# Tuning a nanobody against carbonyl reductase 3

Target, carbonyl reductase 3: MSSCSRVALVTGANKGIGFAITRDLCRKFSGDVVLTARDEARGRAAVQQLQAEGLSPRFHQLDIDDPQSIRALRDFLRKEYGGLNVLVNNAGIAFRRTLFKLETGRSKLSVLETRHERG

Starting nanobody, numbered sequentially along its chain: QVQLVESGGGLVQAGGSLRLSCAASGSDLGEGNGGWYRQAPGKQRELVAAIRSSGSTNYADSVKGRFTLSRDNAKNTVYLQMNSLKPEDTAVYYCNVRGHELYWGQGTQVTVSS

The two are predicted to dock like this:
Amino acid sequence: MSSCSRVALVTGANKGIGFAITRDLCRKFSGDVVLTARDEARGRAAVQQLQAEGLSPRFHQLDIDDPQSIRALRDFLRKEYGGLNVLVNNAGIAFRRTLFKLETGRSKLSVLETRHERG
Amino acid sequence: QVQLVESGGGLVQAGGSLRLSCAASGSDLGEGNGGWYRQAPGKQRELVAAIRSSGSTNYADSVKGRFTLSRDNAKNTVYLQMNSLKPEDTAVYYCNVRGHELYWGQGTQVTVSS
């Protein structure tokens, strides 16, 4: 049983830049990586793609517009990891603010946000 | 550099057992991700069982309850205990481990006869 393992979480991670960052984290980050997506089927398909590459991310559903979904993610992170070490936010500033209001654990949180061109 | 040596494969009758070993040299196996993957002829490689640095494990649905992944950090070795083997388990089994890069073994053949 591991009690001090690091964990990184990527929002909007089932395709595009979020997926690419998730792959890179799975290869390089010394800890567990949680792939999140709003759509569970697409998220689990993305996990399967990474598994075929020999990687083993975890999956958690996340709808950034649903406070209950965010609380479920917080509870999962607390229970499994005692918090969150790295957030790659591909879902925008509103989610980051909501997550910061929820206690994420004792580790310092490193935040990386993807740059978006808004159209 | 990391070298991985798989062993323990072979021919076995259905219902039998095998224990695969994946010994690493020059690696930090106790802190990294690792696992077993398999590829049958004409199929895409698939996850069999993986253990994350947290100790969290992931098993393919088709092997749950029959296969057990374990790790011996002192020997830098990952094991896959395969019980109640079925012909559909026939494949080349590969271990991997993450160090500076993702390292793969050469593969070991498992053949389950009916």

All structures and binding outcomes here are computational predictions, not measurements.

## Ser53 to Asn, Asn96 to Thr

Q: Gain, loss or no change from the binder substitutions Ser53 to Asn and Asn96 to Thr?

A: A predicted loss. The binder shifts, and its residue 53 trades a hydrogen bond to target Asp32 for bonds to the backbone of target Cys26 and Phe29. Thr96, perhaps too short, loses the bond to target Gly54's backbone.

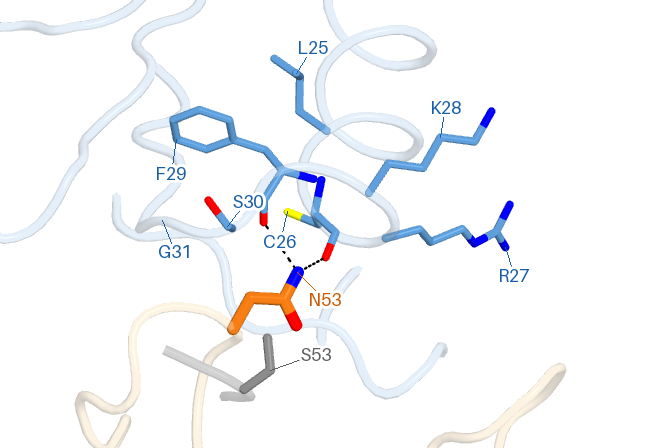
Ser53 to Asn, with the old binder overlaid on the new pose: old side chain gray, new orange, and target Leu25 through Gly31 blue. Each close-up shows one of several predicted models, with close polar atoms joined by dashes; some don't hold up in repeat predictions, and the text doesn't count them.

## Ser54 to Pro, Arg98 to Trp

Q: Good or bad for binding: Ser54 to Pro with Arg98 to Trp?

A: Very bad, by prediction, and no reliable complex emerges. Proline lacks serine's hydroxyl and backbone NH, likely partners for target Asp32. Tryptophan probably cannot reproduce arginine's hydrogen bonds to the target backbone at Cys26 and Phe29.

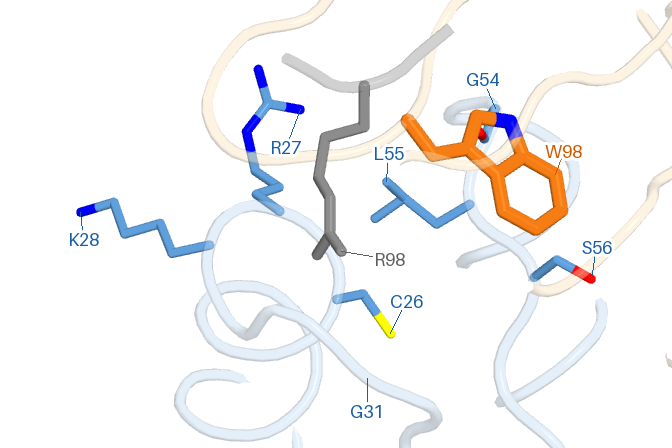
Arg98 to Trp, overlaid on the earlier pose near target Cys26, Arg27 and Lys28.

## Arg52 to Tyr, Arg98 to Ile

Q: Does Arg52 to Tyr with Arg98 to Ile compromise predicted binding?

A: Yes, severely, and the binder's placement becomes uncertain. Its Arg52 originally lies against target Asp32 and Arg58. Isoleucine cannot supply Arg98's side-chain hydrogen bonds, a plausible cost, though neither substitution is tested alone.

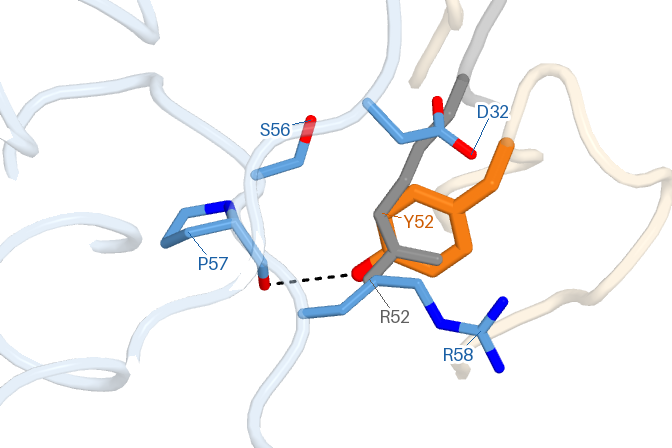
Arg52 to Tyr beside target Asp32, Pro57 and Arg58.

## Asn96 to His, Leu102 to Met

Q: Asn96 to His with Leu102 to Met makes a better binder. Agree or disagree?

A: Disagree; predicted binding is far worse, with no dependable pose. Both original residues meet target Gly54. Glycine lets neighbors approach its backbone closely, so a bulkier or longer replacement may fit poorly.

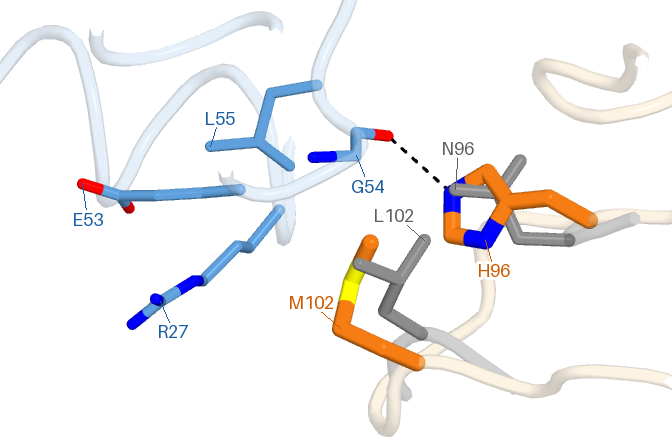
Asn96 to His and Leu102 to Met near target Glu53, Gly54 and Leu55.

## Ser54 to Tyr, Ser56 to Asn

Q: Gain, loss or no change from Ser54 to Tyr and Ser56 to Asn?

A: A large predicted loss. Tyr54 reaches target Ser5 and Tyr81, and Asn56 bonds to target Glu80. However, binder positions 53 and 54 lose their hydrogen bonds to target Asp32, which may matter more.

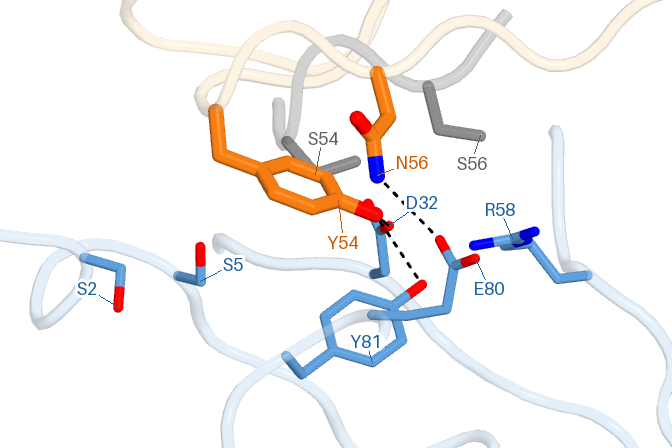
Ser54 to Tyr and Ser56 to Asn among target Ser5, Asp32, Glu80 and Tyr81.

## Ser56 to Leu, Leu102 to Met

Q: Good or bad for binding: Ser56 to Leu with Leu102 to Met?

A: Very bad in the prediction, which cannot place the binder reliably. Its Ser56 only grazes target Asp32 and Arg58, charged surroundings that may disfavor leucine. Met102 could also be responsible.

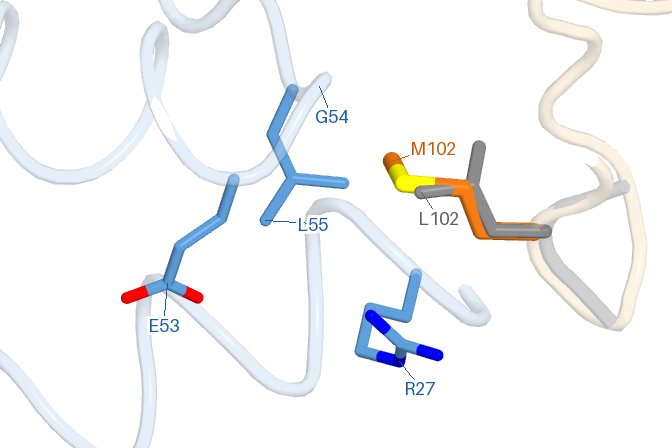
Leu102 to Met, superimposed on the earlier pose near target Gly54 and Leu55.

## Arg52 to Ser, Ser53 to Phe

Q: Does Arg52 to Ser with Ser53 to Phe compromise binding?

A: Yes, predicted binding falls. Both new residues hydrogen-bond to target Asp32, Phe53 through its backbone, and the ring rests on target Ser30 and Gly31. That apparently fails to repay the loss of binder Arg52's packing and of binder Ser54's backbone bond to Asp32.

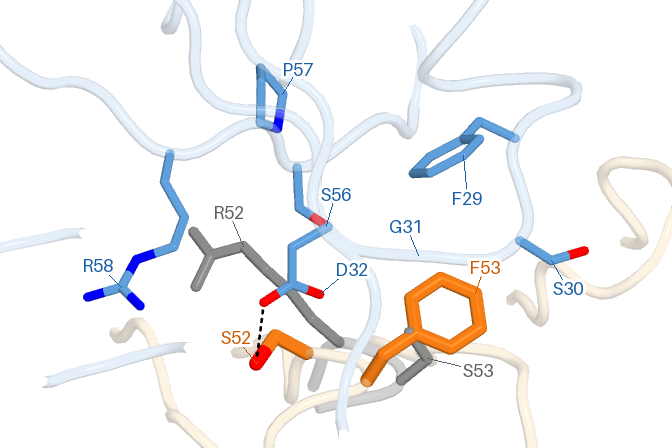
Arg52 to Ser and Ser53 to Phe beside target Ser30, Gly31, Asp32 and Arg58.

## Ser56 to Val, Leu102 to Met

Q: Ser56 to Val with Leu102 to Met beats the best design so far. Agree or disagree?

A: Disagree; it is expected to bind far worse, and its pose is unresolved. Valine removes a hydroxyl near charged target residues. Every candidate containing Met102 fares badly, but always alongside another substitution.

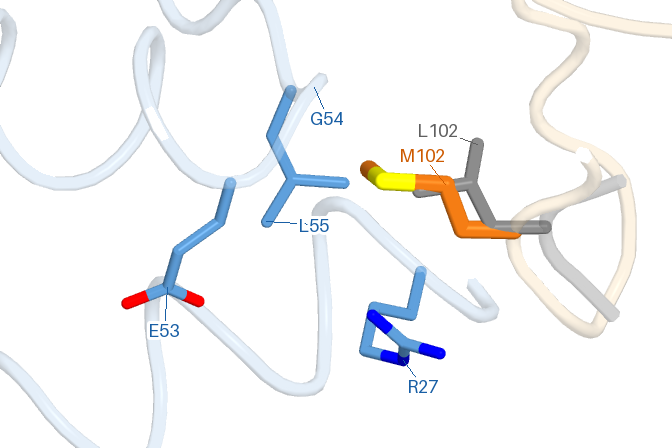
Leu102 to Met, laid over the earlier pose beside target Glu53 and Gly54.

## Asn96 to Gln, Leu102 to Ala

Q: Gain, loss or no change from Asn96 to Gln and Leu102 to Ala?

A: A large computed loss, without a trustworthy structure. Lengthening the amide that bonds to target Gly54 while trimming the leucine that covers it may spoil a close fit.

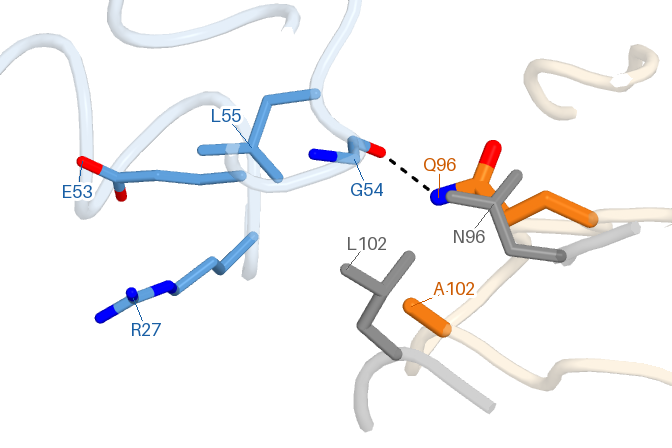
Asn96 to Gln and Leu102 to Ala near target Arg27 and Gly54.

## Ser53 to Asn, Leu102 to Gln

Q: Good or bad for binding: Ser53 to Asn with Leu102 to Gln?

A: Very bad, as modelled, with no settled arrangement. The pair enlarges a partner of target Asp32 and makes a nonpolar contact with target Gly54 polar. Either could hurt.

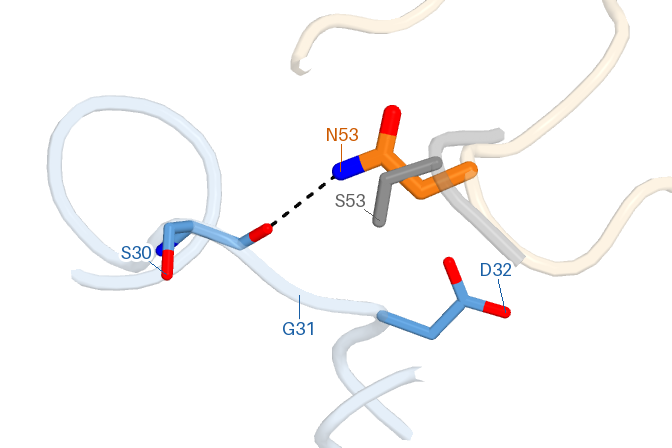
Ser53 to Asn beside target Ser30, Gly31 and Asp32.

## Ala50 to Asn, Arg52 to Tyr

Q: Does Ala50 to Asn with Arg52 to Tyr compromise binding?

A: No, it is a predicted improvement, and both substitutions carry forward. Tyr52 still lies against target Asp32 and Arg58, without placing a positive charge beside the latter. Binder Ser54 now bonds to that arginine, while Asn50 only brushes target Ser56.

Keeping the packing while relieving repulsion plausibly helps, though Asn50 may contribute. The earlier loss with Tyr52 may therefore reflect its partner, Ile98.

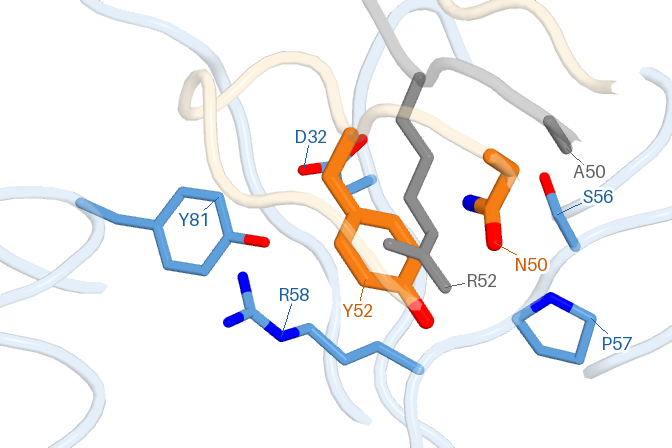
Ala50 to Asn and Arg52 to Tyr near target Asp32, Ser56 and Arg58.

## Tyr52 to Arg, Leu102 to Tyr

Q: Tyr52 to Arg with Leu102 to Tyr beats the best design so far. Agree or disagree?

A: Disagree; computed binding is far worse and the pose uncertain. Arginine presumably restores the repulsion with target Arg58, while Tyr102 may crowd target Glu53 and Gly54.

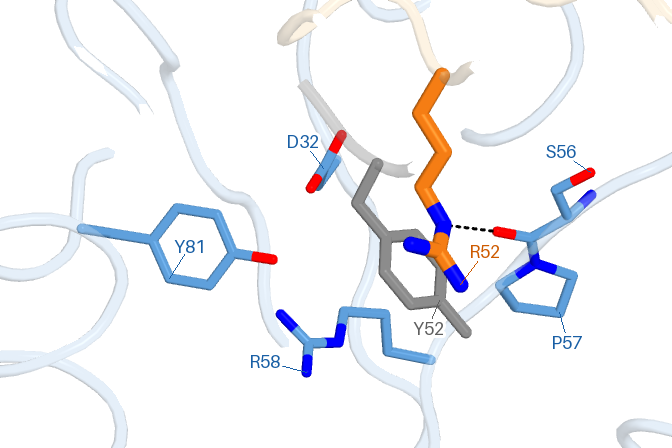
Tyr52 to Arg beside target Asp32 and Arg58.

## Ser54 to Asp, Asn96 to Gln

Q: Gain, loss or no change from Ser54 to Asp and Asn96 to Gln?

A: A large predicted loss, leaving no reliable contacts to inspect. Binder Ser54's partners include target Asp32 and Glu80, which would likely repel aspartate. Gln96 may also disturb the bond to target Gly54.

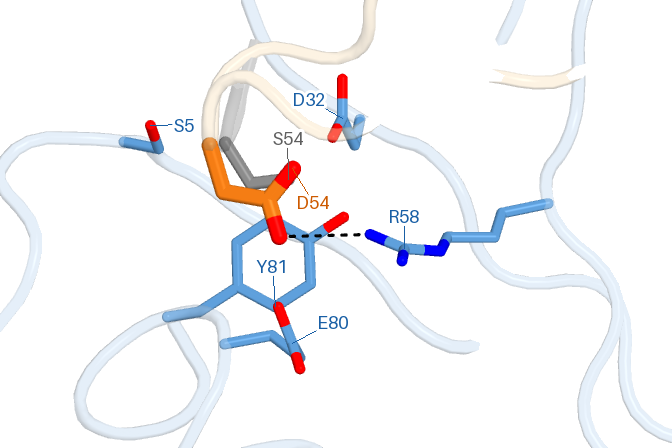
Ser54 to Asp among target Asp32, Arg58, Glu80 and Tyr81.

## Tyr52 to Met, Ser53 to Thr

Q: Good or bad for binding: Tyr52 to Met with Ser53 to Thr?

A: Very bad, by prediction. Met52 retains the packing against target Asp32 and Arg58, and Thr53 adds contacts with target Ser5 and Gly31. Binder Ser54 loses its bonds to target Arg58 and Glu80, but the contacts hardly explain so large a drop.

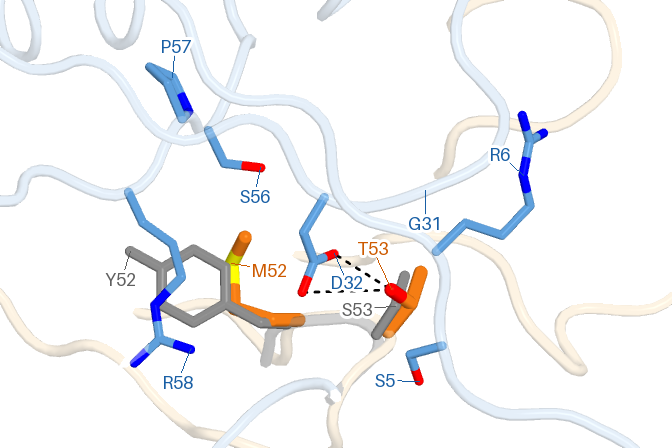
Tyr52 to Met and Ser53 to Thr near target Ser5, Gly31, Asp32 and Arg58.

## Tyr52 to Leu, Ser56 to Asp

Q: Does Tyr52 to Leu with Ser56 to Asp compromise predicted binding?

A: Yes, greatly. Asp56 forms a salt bridge with target Arg58, but binder positions 54 and 56 stop bonding to target Glu80, and the ring at 52 is gone. An attractive charge pair may not repay the rearrangement around it.

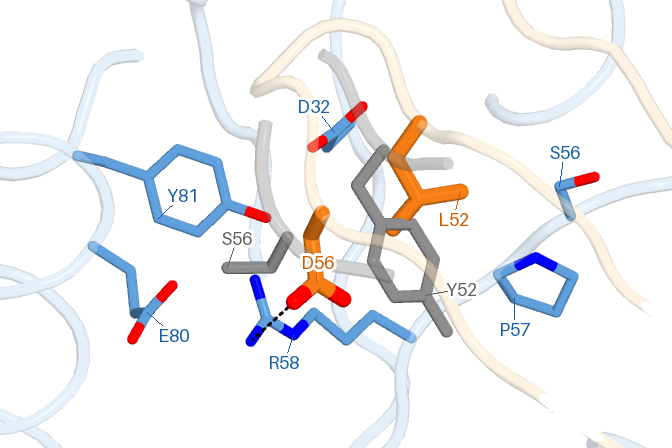
Tyr52 to Leu and Ser56 to Asp near target Asp32, Arg58 and Glu80.

## Ser53 to Ala, Ser54 to Ala

Q: Ser53 to Ala with Ser54 to Ala makes a better binder. Agree or disagree?

A: Agree, it is predicted to bind better, and both substitutions are kept. The hydroxyl bonds disappear, yet both residues still hold target Asp32 through their backbones. Ala53 adds a backbone bond to target Ser5 and sits against target Gly31, while Ala54 keeps the contact with target Tyr81. Backbone bonding and a compact fit seem to matter more here than the hydroxyls.

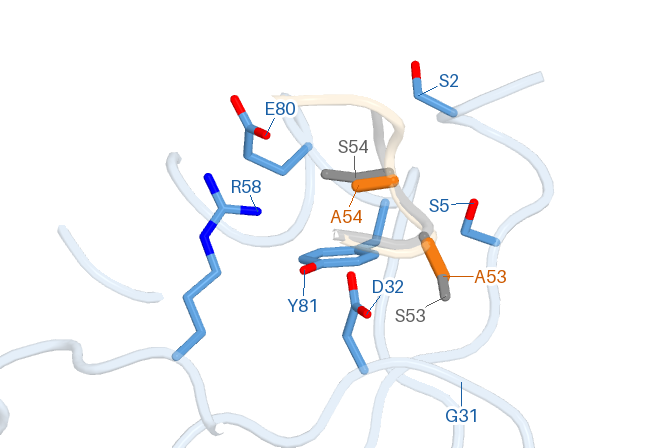
Ser53 to Ala and Ser54 to Ala among target Ser5, Gly31, Asp32 and Tyr81.

## Asn50 to Thr, Leu102 to Arg

Q: Gain, loss or no change from Asn50 to Thr and Leu102 to Arg?

A: A large modelled loss. Thr50 makes little contact with target Ser56, and binder residue 102 moves from target Gly54 to Leu55. Several framework contacts with target Gln51 and Ala52 vanish, suggesting that the disturbance spreads.

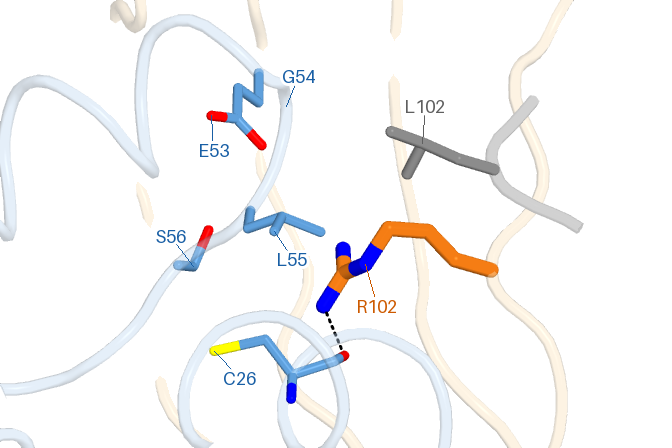
Leu102 to Arg beside target Gly54 and Leu55.

## Tyr52 to Phe, Asn58 to Arg

Q: Good or bad for binding: Tyr52 to Phe with Asn58 to Arg?

A: Bad, as computed. Phe52 preserves the ring's packing, and the binder's new arginine bonds to target Pro57's backbone. Lost contacts, between binder Gln44 and Arg45 and target Ala52, and between binder Ala53 and target Gly31, may outweigh that addition.

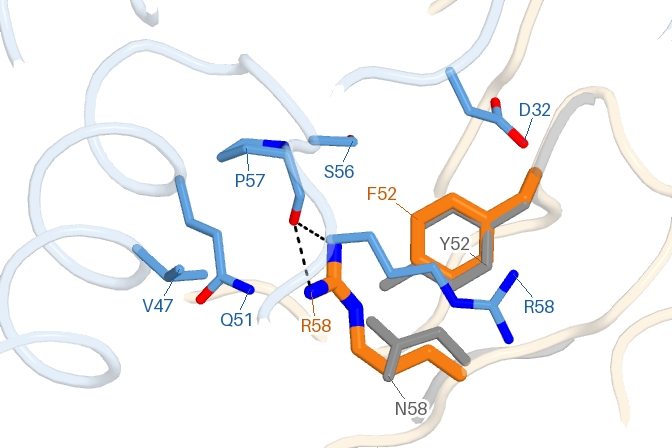
Tyr52 to Phe and Asn58 to Arg near target Asp32, Gln51, Pro57 and Arg58.

## Glu31 to Tyr, Leu102 to Ser

Q: Does Glu31 to Tyr with Leu102 to Ser compromise binding?

A: Yes, expected binding weakens. Binder residue 31 only skims target Ser30 either way. Ser102 has no lasting target contact, and binder Asn96 loses its bond to target Gly54, so leucine may help support this patch.

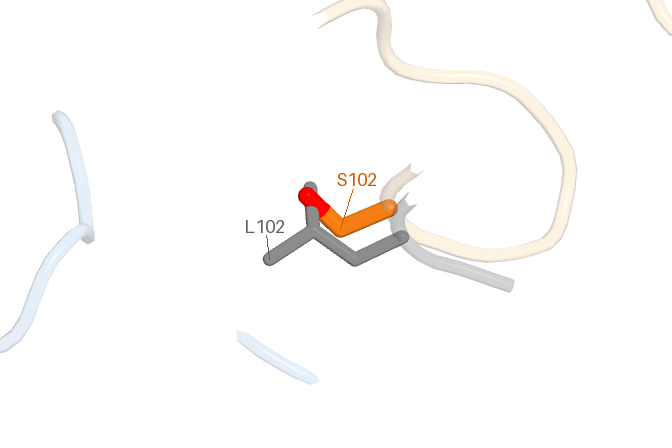
Leu102 to Ser, with the old binder overlaid on the new pose and no target residue near enough to draw.

## What this target wants from a binder

The best design overall: QVQLVESGGGLVQAGGSLRLSCAASGSDLGEGNGGWYRQAPGKQRELVANIYAAGSTNYADSVKGRFTLSRDNAKNTVYLQMNSLKPEDTAVYYCNVRGHELYWGQGTQVTVSS

It carries Ala50 to Asn, Arg52 to Tyr, Ser53 to Ala and Ser54 to Ala. It is predicted to bind far better than the start, with moderate confidence in the modelled interface.

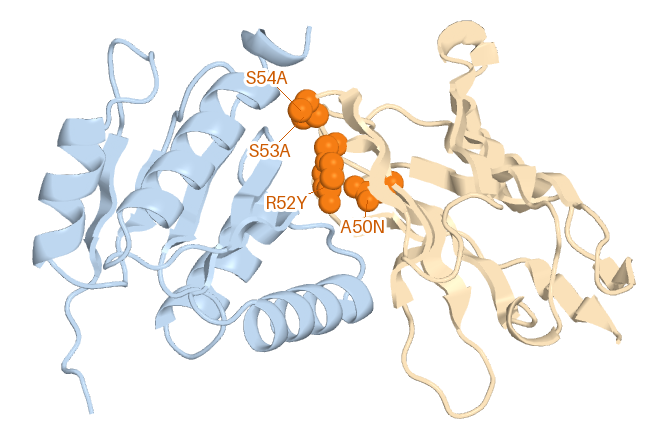
The final complex, with the target pale blue, the binder pale orange and the substituted side chains as orange spheres.

In the binder's CDR2 loop, the predictions favor tyrosine at 52 against target Asp32 and Arg58, accompanied by asparagine at 50. They favor small residues at 53 and 54, with alanines doing best and their backbones bonding to target Asp32. Because the substitutions come in pairs, individual preferences remain inferences.

In CDR3, they favor keeping Arg98 to hydrogen-bond with the target backbone at Cys26, Arg27 and Phe29, plus the short amide of Asn96 and nonpolar Leu102 at target Gly54. Framework residues Tyr37, Gln44, Arg45, Leu47 and Trp104 complete the interface along target Gln51 to Leu55.

The predictions disfavor designs with positive charge at binder position 52, bulk at 53 or 54, an acid or proline at 54, or replacements for the binder's Ser56, Asn96, Arg98 or Leu102.